Interviewer: The target is a DUF302 domain-containing protein from Bacteroidota, possibly a single domain of it: MENDFLLPVTFQGKEREFPVRFLNYGYSSKLEVEIDGTKILFEPDEERNWRALISYEDLVANKNISRELLEAVAGVIEEITK

The starting design is an antibody Fv, with heavy (HC) and light (LC) chains each numbered sequentially: VH: QVQLVQSGAEVKKPGESLKISCKGSGYSINNHFIGWVRQKPGKGLEWVGIIIPLLDLIRYSPSFQGLVTFSADKSSSTAYLQWSSLQASDTAIYYCARGSPFRVREGKEVWGQGTTVTVSS VL: QSVLTQPPSASGTPGQRVTISCSGGSSNIGSNPVNWYQQLPATAPKLLIYNNNERPSGVSDRFSGSKSGTSASLAISGLQSVDEADYFCAAPEPKPLSWLFGGGTKLTVL

Here is the predicted structure of the unmutated complex.
Amino acid sequence: MENDFLLPVTFQGKEREFPVRFLNYGYSSKLEVEIDGTKILFEPDEERNWRALISYEDLVANKNISRELLEAVAGVIEEITK
Amino acid sequence: QVQLVQSGAEVKKPGESLKISCKGSGYSINNHFIGWVRQKPGKGLEWVGIIIPLLDLIRYSPSFQGLVTFSADKSSSTAYLQWSSLQASDTAIYYCARGSPFRVREGKEVWGQGTTVTVSS
Amino acid sequence: QSVLTQPPSASGTPGQRVTISCSGGSSNIGSNPVNWYQQLPATAPKLLIYNNNERPSGVSDRFSGSKSGTSASLAISGLQSVDEADYFCAAPEPKPLSWLFGGGTKLTVL
Repeated sequence: MENDFLLPVTFQGKEREFPVRFLNYGYSSKLEVEIDGTKILFEPDEERNWRALISYEDLVANKNISRELLEAVAGVIEEITK
Repeated sequence: QVQLVQSGAEVKKPGESLKISCKGSGYSINNHFIGWVRQKPGKGLEWVGIIIPLLDLIRYSPSFQGLVTFSADKSSSTAYLQWSSLQASDTAIYYCARGSPFRVREGKEVWGQGTTVTVSS
Repeated sequence: QSVLTQPPSASGTPGQRVTISCSGGSSNIGSNPVNWYQQLPATAPKLLIYNNNERPSGVSDRFSGSKSGTSASLAISGLQSVDEADYFCAAPEPKPLSWLFGGGTKLTVL
């Protein structure tokens, strides 16, 4: 993707990098983050706090993707966008 | 061919306003990091700031905070840099560039051709 | 506070290897990717090296980049007269988000 960049995230003492691209959905914007081959959308609220858009079922199905990891990723996105 | 096309050279007097443009040709700039860079005559490159139009994200270099305004027109894929009151020290070439502050998968950074701004009495 | 420092000039003869240094700090070069740019006279800067040591498509393998600690280096092997240009290093400073450029190095080919 032309707009892919690698977002550095330190999680549990380890630095990882995740491919990210900006997605344009008309009036809304999202970031697509690839974590171990799984594409997870992140969305800002009006205060520029970011959250993953993932169902409980999908989270359970992707055992290498924890809620804590997604919160760490969202935190880094918030640092660059706030 | 993907290009950033900037508006033409400007000759202005101190105190005048100015708005210069940077248009994506053949693609949208809205989902990219768009940087503005100043180069005074005979000097190096200085970061002016960055805009991500899709996110309405704007960051100015501390040296330029309050001196310039960034904006973008998403429908025309055009970013703008403007001054409300030019000074002689604003004389420079101004570049826009599409690039990332982070590691990237491919080095596809693109620079506009530059807009020469001359401010003199 | 951190400023990226480059020597103001460098020189070499055709065929030689020249290096250009870029010194910064832990919060910029030490932790973030370094880019190098070539600026030929009266032209826009051109990306020469990204991600510390990677070349864009179309950039000769005579150009290489490296980083150690808070210092980065651009090397030009097999120096040619067409390499005569200004060279700039750059790195982000993520808190707050900004970019730092080196002051530039004017390379002369003798």

How does it sit?

Designer: Mostly on its HC loops. HC Phe33, Ile52 and Leu55 gather around target Phe22, while HC Phe102 and Val104 lie against target Phe5. HC Arg103 pairs backbone to backbone with target Leu6. These structures and all the binding effects that follow are plausible predictions, not measurements.

Interviewer: What does HC S100D + R103V do?

Designer: Ser100 grazes target Phe5, and Arg103 rests on target Leu6 and forms a salt bridge with Glu17. The pair is predicted to be severely damaging, leaving no reliable pose. Valine cannot keep that bridge, and aspartate puts charge near an aromatic ring. Either could be responsible.

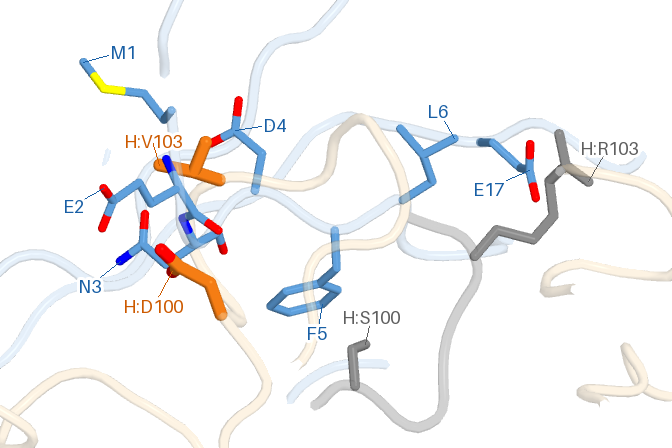
HC S100D + R103V overlaid on the earlier pose near target Phe5, Leu6 and Glu17, with old side chains gray, new ones orange and target residues blue. Each close-up shows one of several predicted models, with close polar atoms joined by dashes; a bond that most other predictions lack is treated as absent in the text.

Interviewer: And HC F33Y + I52L + L54M + LC K95R?

Designer: Phe33 touches target Phe5 and Phe22, Ile52 meets Phe22, Leu54 meets Asn24 and Ser29, and Lys95 pairs with Glu79. Though conservative, the set is predicted to be very damaging, with no dependable placement. The fit may be sensitive to shape, but no single mutation can be blamed.

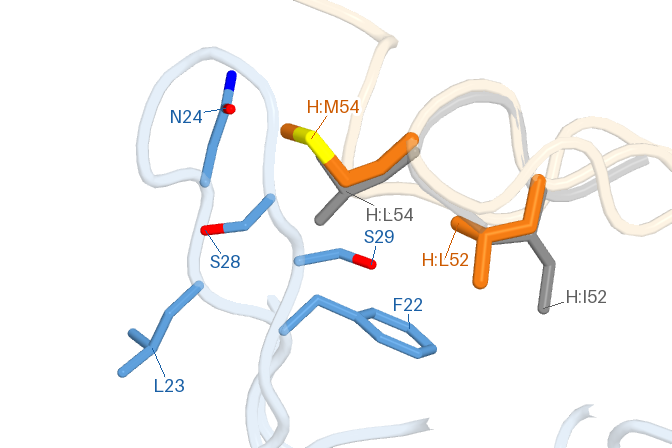
HC I52L + L54M overlaid on the earlier pose near target Phe22, Asn24 and Ser29.

Interviewer: What about HC L55I + R103Y?

Designer: Leu55 lies against target Phe22 and Trp50, and Arg103 holds Leu6 and Glu17. This round is predicted to be highly damaging, and the docking becomes uncertain. Tyrosine gives up the positive charge, while isoleucine's earlier branch may fit the aromatic rings poorly.

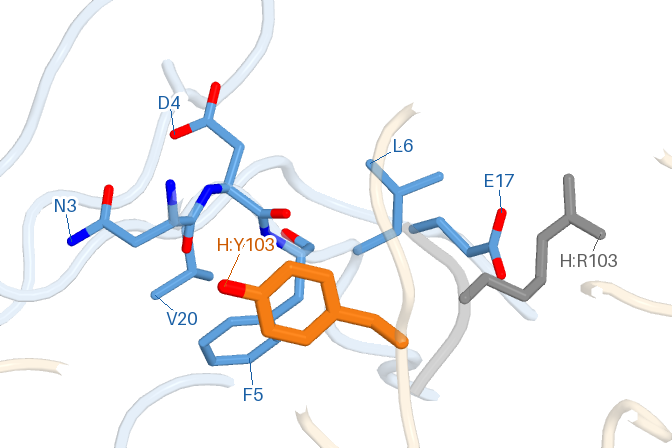
HC R103Y overlaid on the earlier pose near target Leu6 and Glu17.

Interviewer: How does HC L54Q + F102L fare?

Designer: Leu54 touches target Asn24 and Ser29, while Phe102 spans Phe5, Pro8 and Ile80. Together the mutations are predicted to be strongly damaging, with no convincing pose. Leucine may be too small to span that patch, and glutamine offers less nonpolar surface.

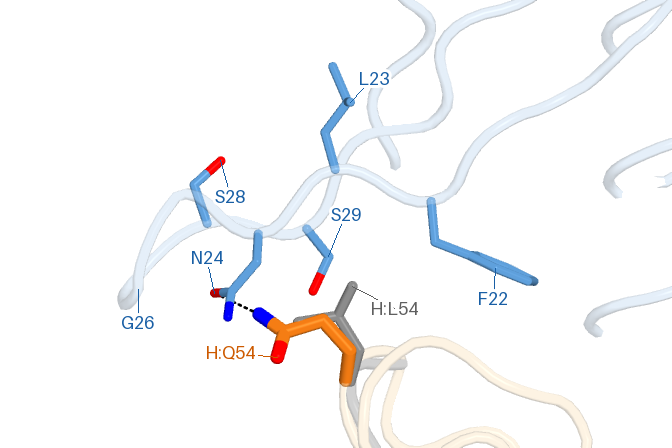
HC L54Q near target Phe22, Asn24 and Ser29.

Interviewer: And HC N31R alone?

Designer: Asn31 leans on target Phe22. Replacing it is predicted to be damaging, so the starting sequence remains the working design. Arginine still touches Phe22, and the contacts do not explain the decline.

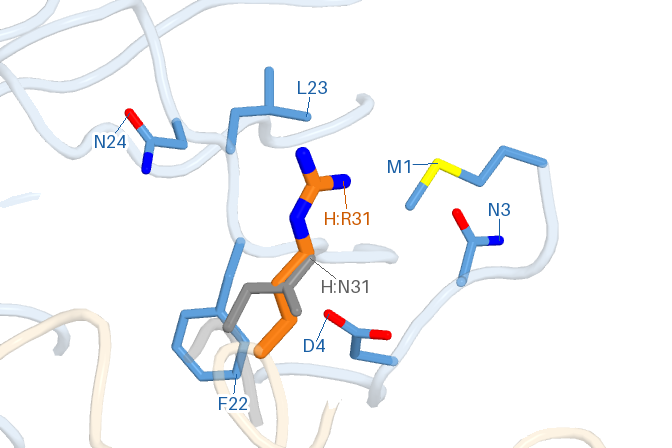
HC N31R near target Asn3, Phe22 and Asn24.

Interviewer: What happens with HC N31G + R105W?

Designer: Asn31 contacts target Phe22, and Arg105 lies on Pro19. The combination is predicted to be very damaging, and no clear binding mode survives. Glycine removes a side chain, while tryptophan puts a bulky, uncharged ring near an acidic stretch of the target. Both could matter.

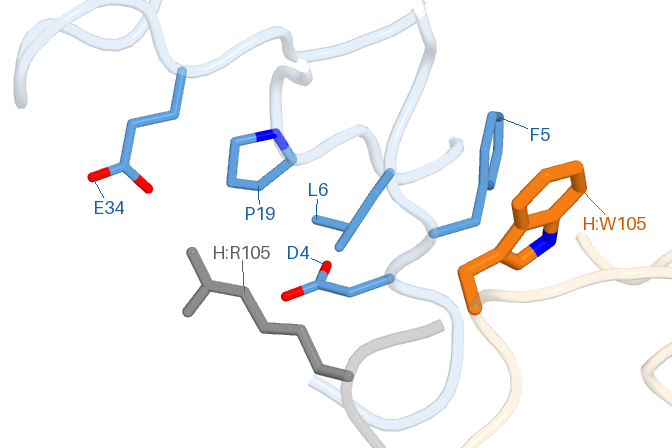
HC R105W overlaid on the earlier pose near target Asp4, Leu6 and Pro19.

Interviewer: How about HC F33D + I52V?

Designer: Both original residues touch target Phe22, and Phe33 also reaches Phe5. The pair is predicted to be severely damaging, leaving the pose unresolved. Burying a carboxylate against two phenyl rings is probably costly, and the shorter valine could leave a gap.

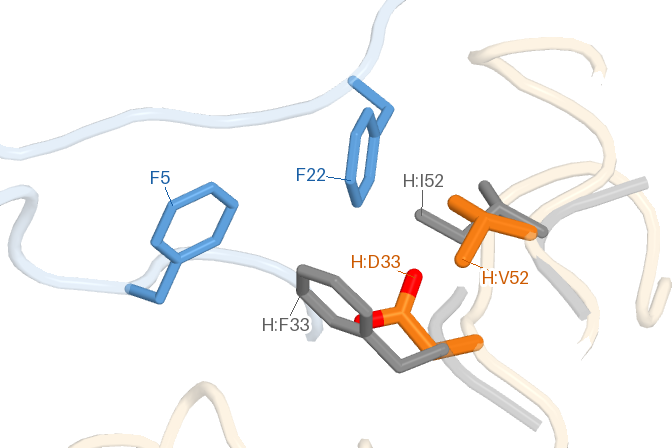
HC F33D + I52V overlaid on the earlier pose near target Phe5 and Phe22.

Interviewer: And HC H32S?

Designer: His32 rests against target Asn3. This single mutation is predicted to be highly damaging, with no trustworthy pose. Serine is probably too small to replace the ring's packing against the target or within its own loop.

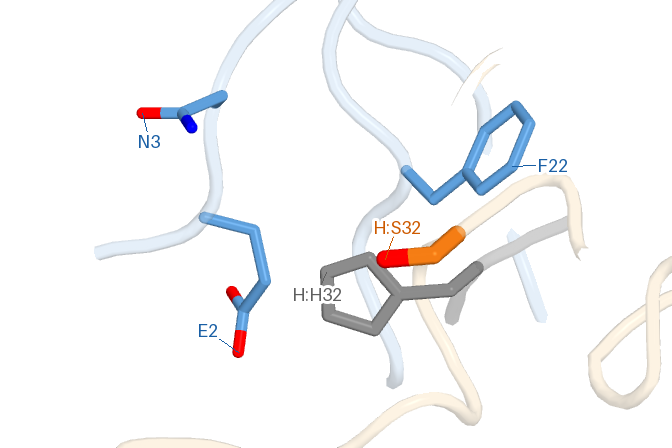
HC H32S near target Glu2, Asn3 and Phe22.

Interviewer: What of HC F33W + L55S + R59L + LC L97I?

Designer: Phe33 and Leu55 cover target Phe5, Phe22 and Trp50 between them. Arg59 hydrogen-bonds to the backbone of target Thr81 and Lys82, though it sits near the like-charged Arg48, and Leu97 brushes Ile80. The set is predicted to be strongly damaging, with no settled placement. Crowding, lost hydrophobic contact and lost hydrogen bonds are all possible causes.

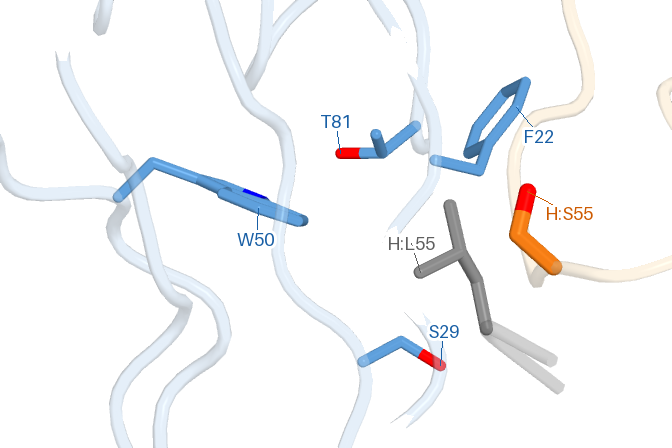
HC L55S near target Phe22 and Trp50.

Interviewer: And HC F33L + LC K95R?

Designer: Phe33 links target Phe5 and Phe22, and Lys95 forms a salt bridge with Glu79. Here the change is predicted to be very damaging, and the pose is unreliable. Arginine keeps the charge, so I suspect the missing ring, but neither mutation is isolated.

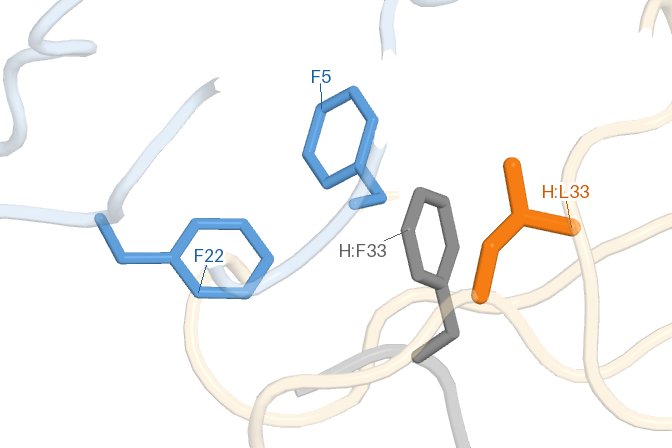
HC F33L near target Phe5 and Phe22.

Interviewer: What does HC N31D + LC P96G do?

Designer: Asn31 sits on target Phe22, while Pro96 has no lasting target contact. The pair is predicted to be strongly advantageous and becomes the working design. Asp31 keeps Phe22 and adds a hydrogen bond to target Asn3, and HC Phe102 now also touches Leu7. Gly96 makes no steady contact but may let its loop relax. The credit cannot be divided between them.

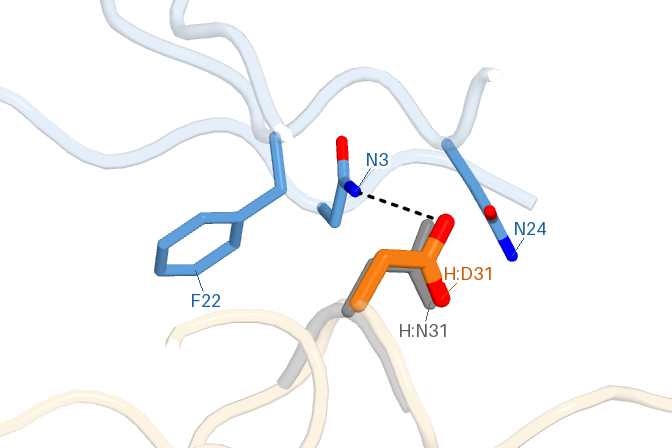
HC N31D near target Asn3, Phe22 and Asn24.

Interviewer: On that background, what about HC F33L + D56Q?

Designer: Phe33 meets target Phe5 and Phe22, and the backbone of Asp56 hydrogen-bonds to target Arg48. These mutations are predicted to be severely damaging, with no credible pose. F33L appears in two such pairs, which casts suspicion on it, although losing a negative charge near Arg48 could also hurt.

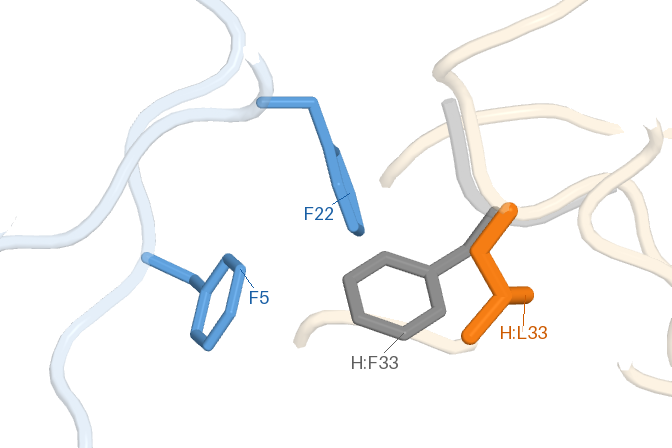
HC F33L overlaid on the earlier pose near target Phe5 and Phe22.

Interviewer: And HC R105K + LC L97R?

Designer: In the working design, Arg105 forms a salt bridge with target Asp4 and lies on Leu6 and Pro19. Leu97 just reaches Ile80. The round is predicted to be highly damaging, leaving the docking in doubt. Lysine lacks arginine's broad, flat tip, and a new charge beside Ile80 may be unwelcome.

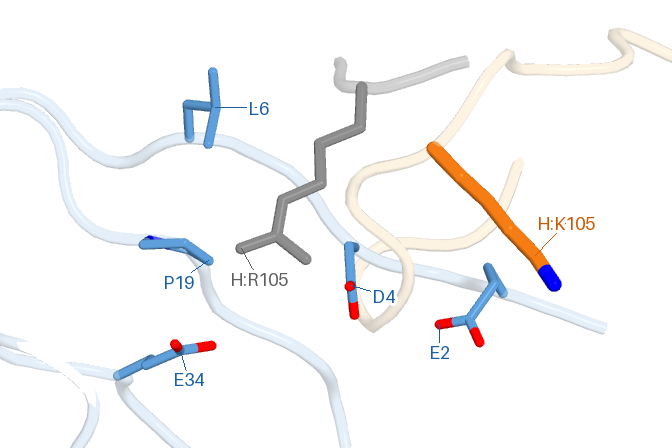
HC R105K overlaid on the earlier pose near target Asp4, Leu6 and Pro19.

Interviewer: How does HC G99M + E109D + LC P33V + W99V fare?

Designer: None of the four original residues touches the target consistently. The set is predicted to be advantageous, and all four are carried forward. The replacements make no steady contact either, and HC Asp31 loses its hydrogen bond to target Asn3. The contacts do not explain the gain, which might come from loop shape or packing between the chains.

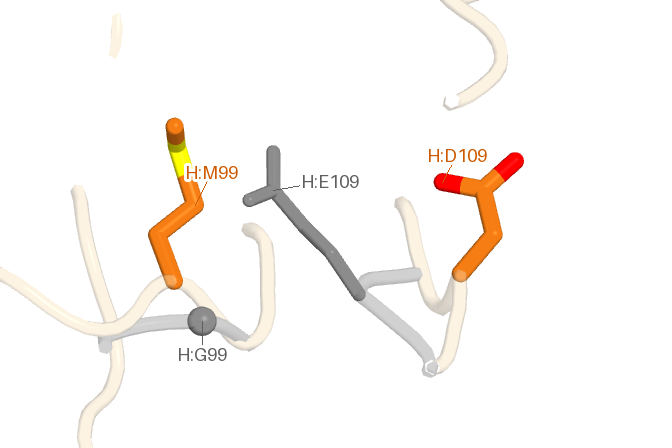
HC G99M + E109D, with no target residue close enough to be drawn.

Interviewer: And HC H32Y?

Designer: By now His32 only skims target Asn3 and Phe22. Tyrosine is predicted to be advantageous and is kept. It presses against target Asn3, Asp4 and Phe22 and hydrogen-bonds to the Asp4 backbone. HC Arg105 picks up contact with Leu6, while HC Asp31 leaves Phe22. The larger ring probably fills space that histidine only partly occupies, consistent with the result for serine.

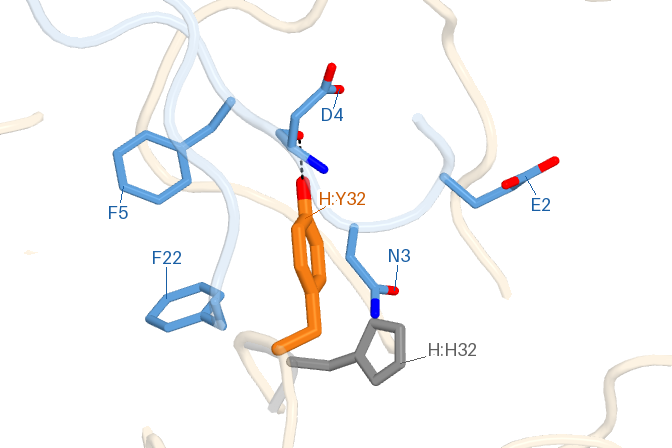
HC H32Y near target Asn3, Asp4 and Phe22.

Interviewer: Which design comes out best overall?

Designer: The one carrying HC N31D + H32Y + G99M + E109D + LC P33V + P96G + W99V. It is predicted to bind far better than the start, with a confidently modelled interface.

Its sequence is: VH: QVQLVQSGAEVKKPGESLKISCKGSGYSINDYFIGWVRQKPGKGLEWVGIIIPLLDLIRYSPSFQGLVTFSADKSSSTAYLQWSSLQASDTAIYYCARMSPFRVREGKDVWGQGTTVTVSS VL: QSVLTQPPSASGTPGQRVTISCSGGSSNIGSNVVNWYQQLPATAPKLLIYNNNERPSGVSDRFSGSKSGTSASLAISGLQSVDEADYFCAAPEPKGLSVLFGGGTKLTVL

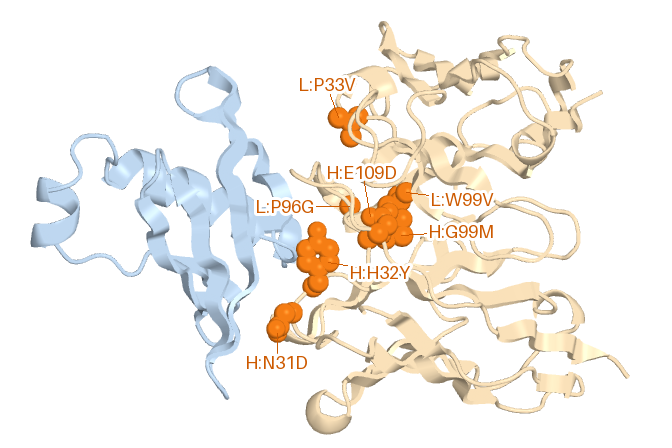
The whole final complex, with the target pale blue, the binder pale orange and side chains that differ from the start as orange spheres.

Interviewer: So what does this target want from a binder?

Designer: The predictions favor hydrophobic cover over target Phe5 and Phe22, with phenylalanines at HC 33 and 102 and aliphatic support from HC Ile52, Leu54, Leu55 and Val104. At HC 32 they favor tyrosine, a large ring that also hydrogen-bonds to the target backbone.

Around that core, they favor arginines at HC 103 and 105, facing target Glu17 and Asp4, along with the backbone pairing to Leu6. HC Arg59 and LC Leu97 hold the target's C-terminal end.

They argue against serine at HC 32, arginine at HC 31, and combinations that disturb the hydrophobic core or those flanking arginines, even conservatively. Most of those core and flanking positions change only in groups, so their individual needs remain inferences. The predicted gains come from HC 32 and from groups of mutations at the rim or outside the contact surface.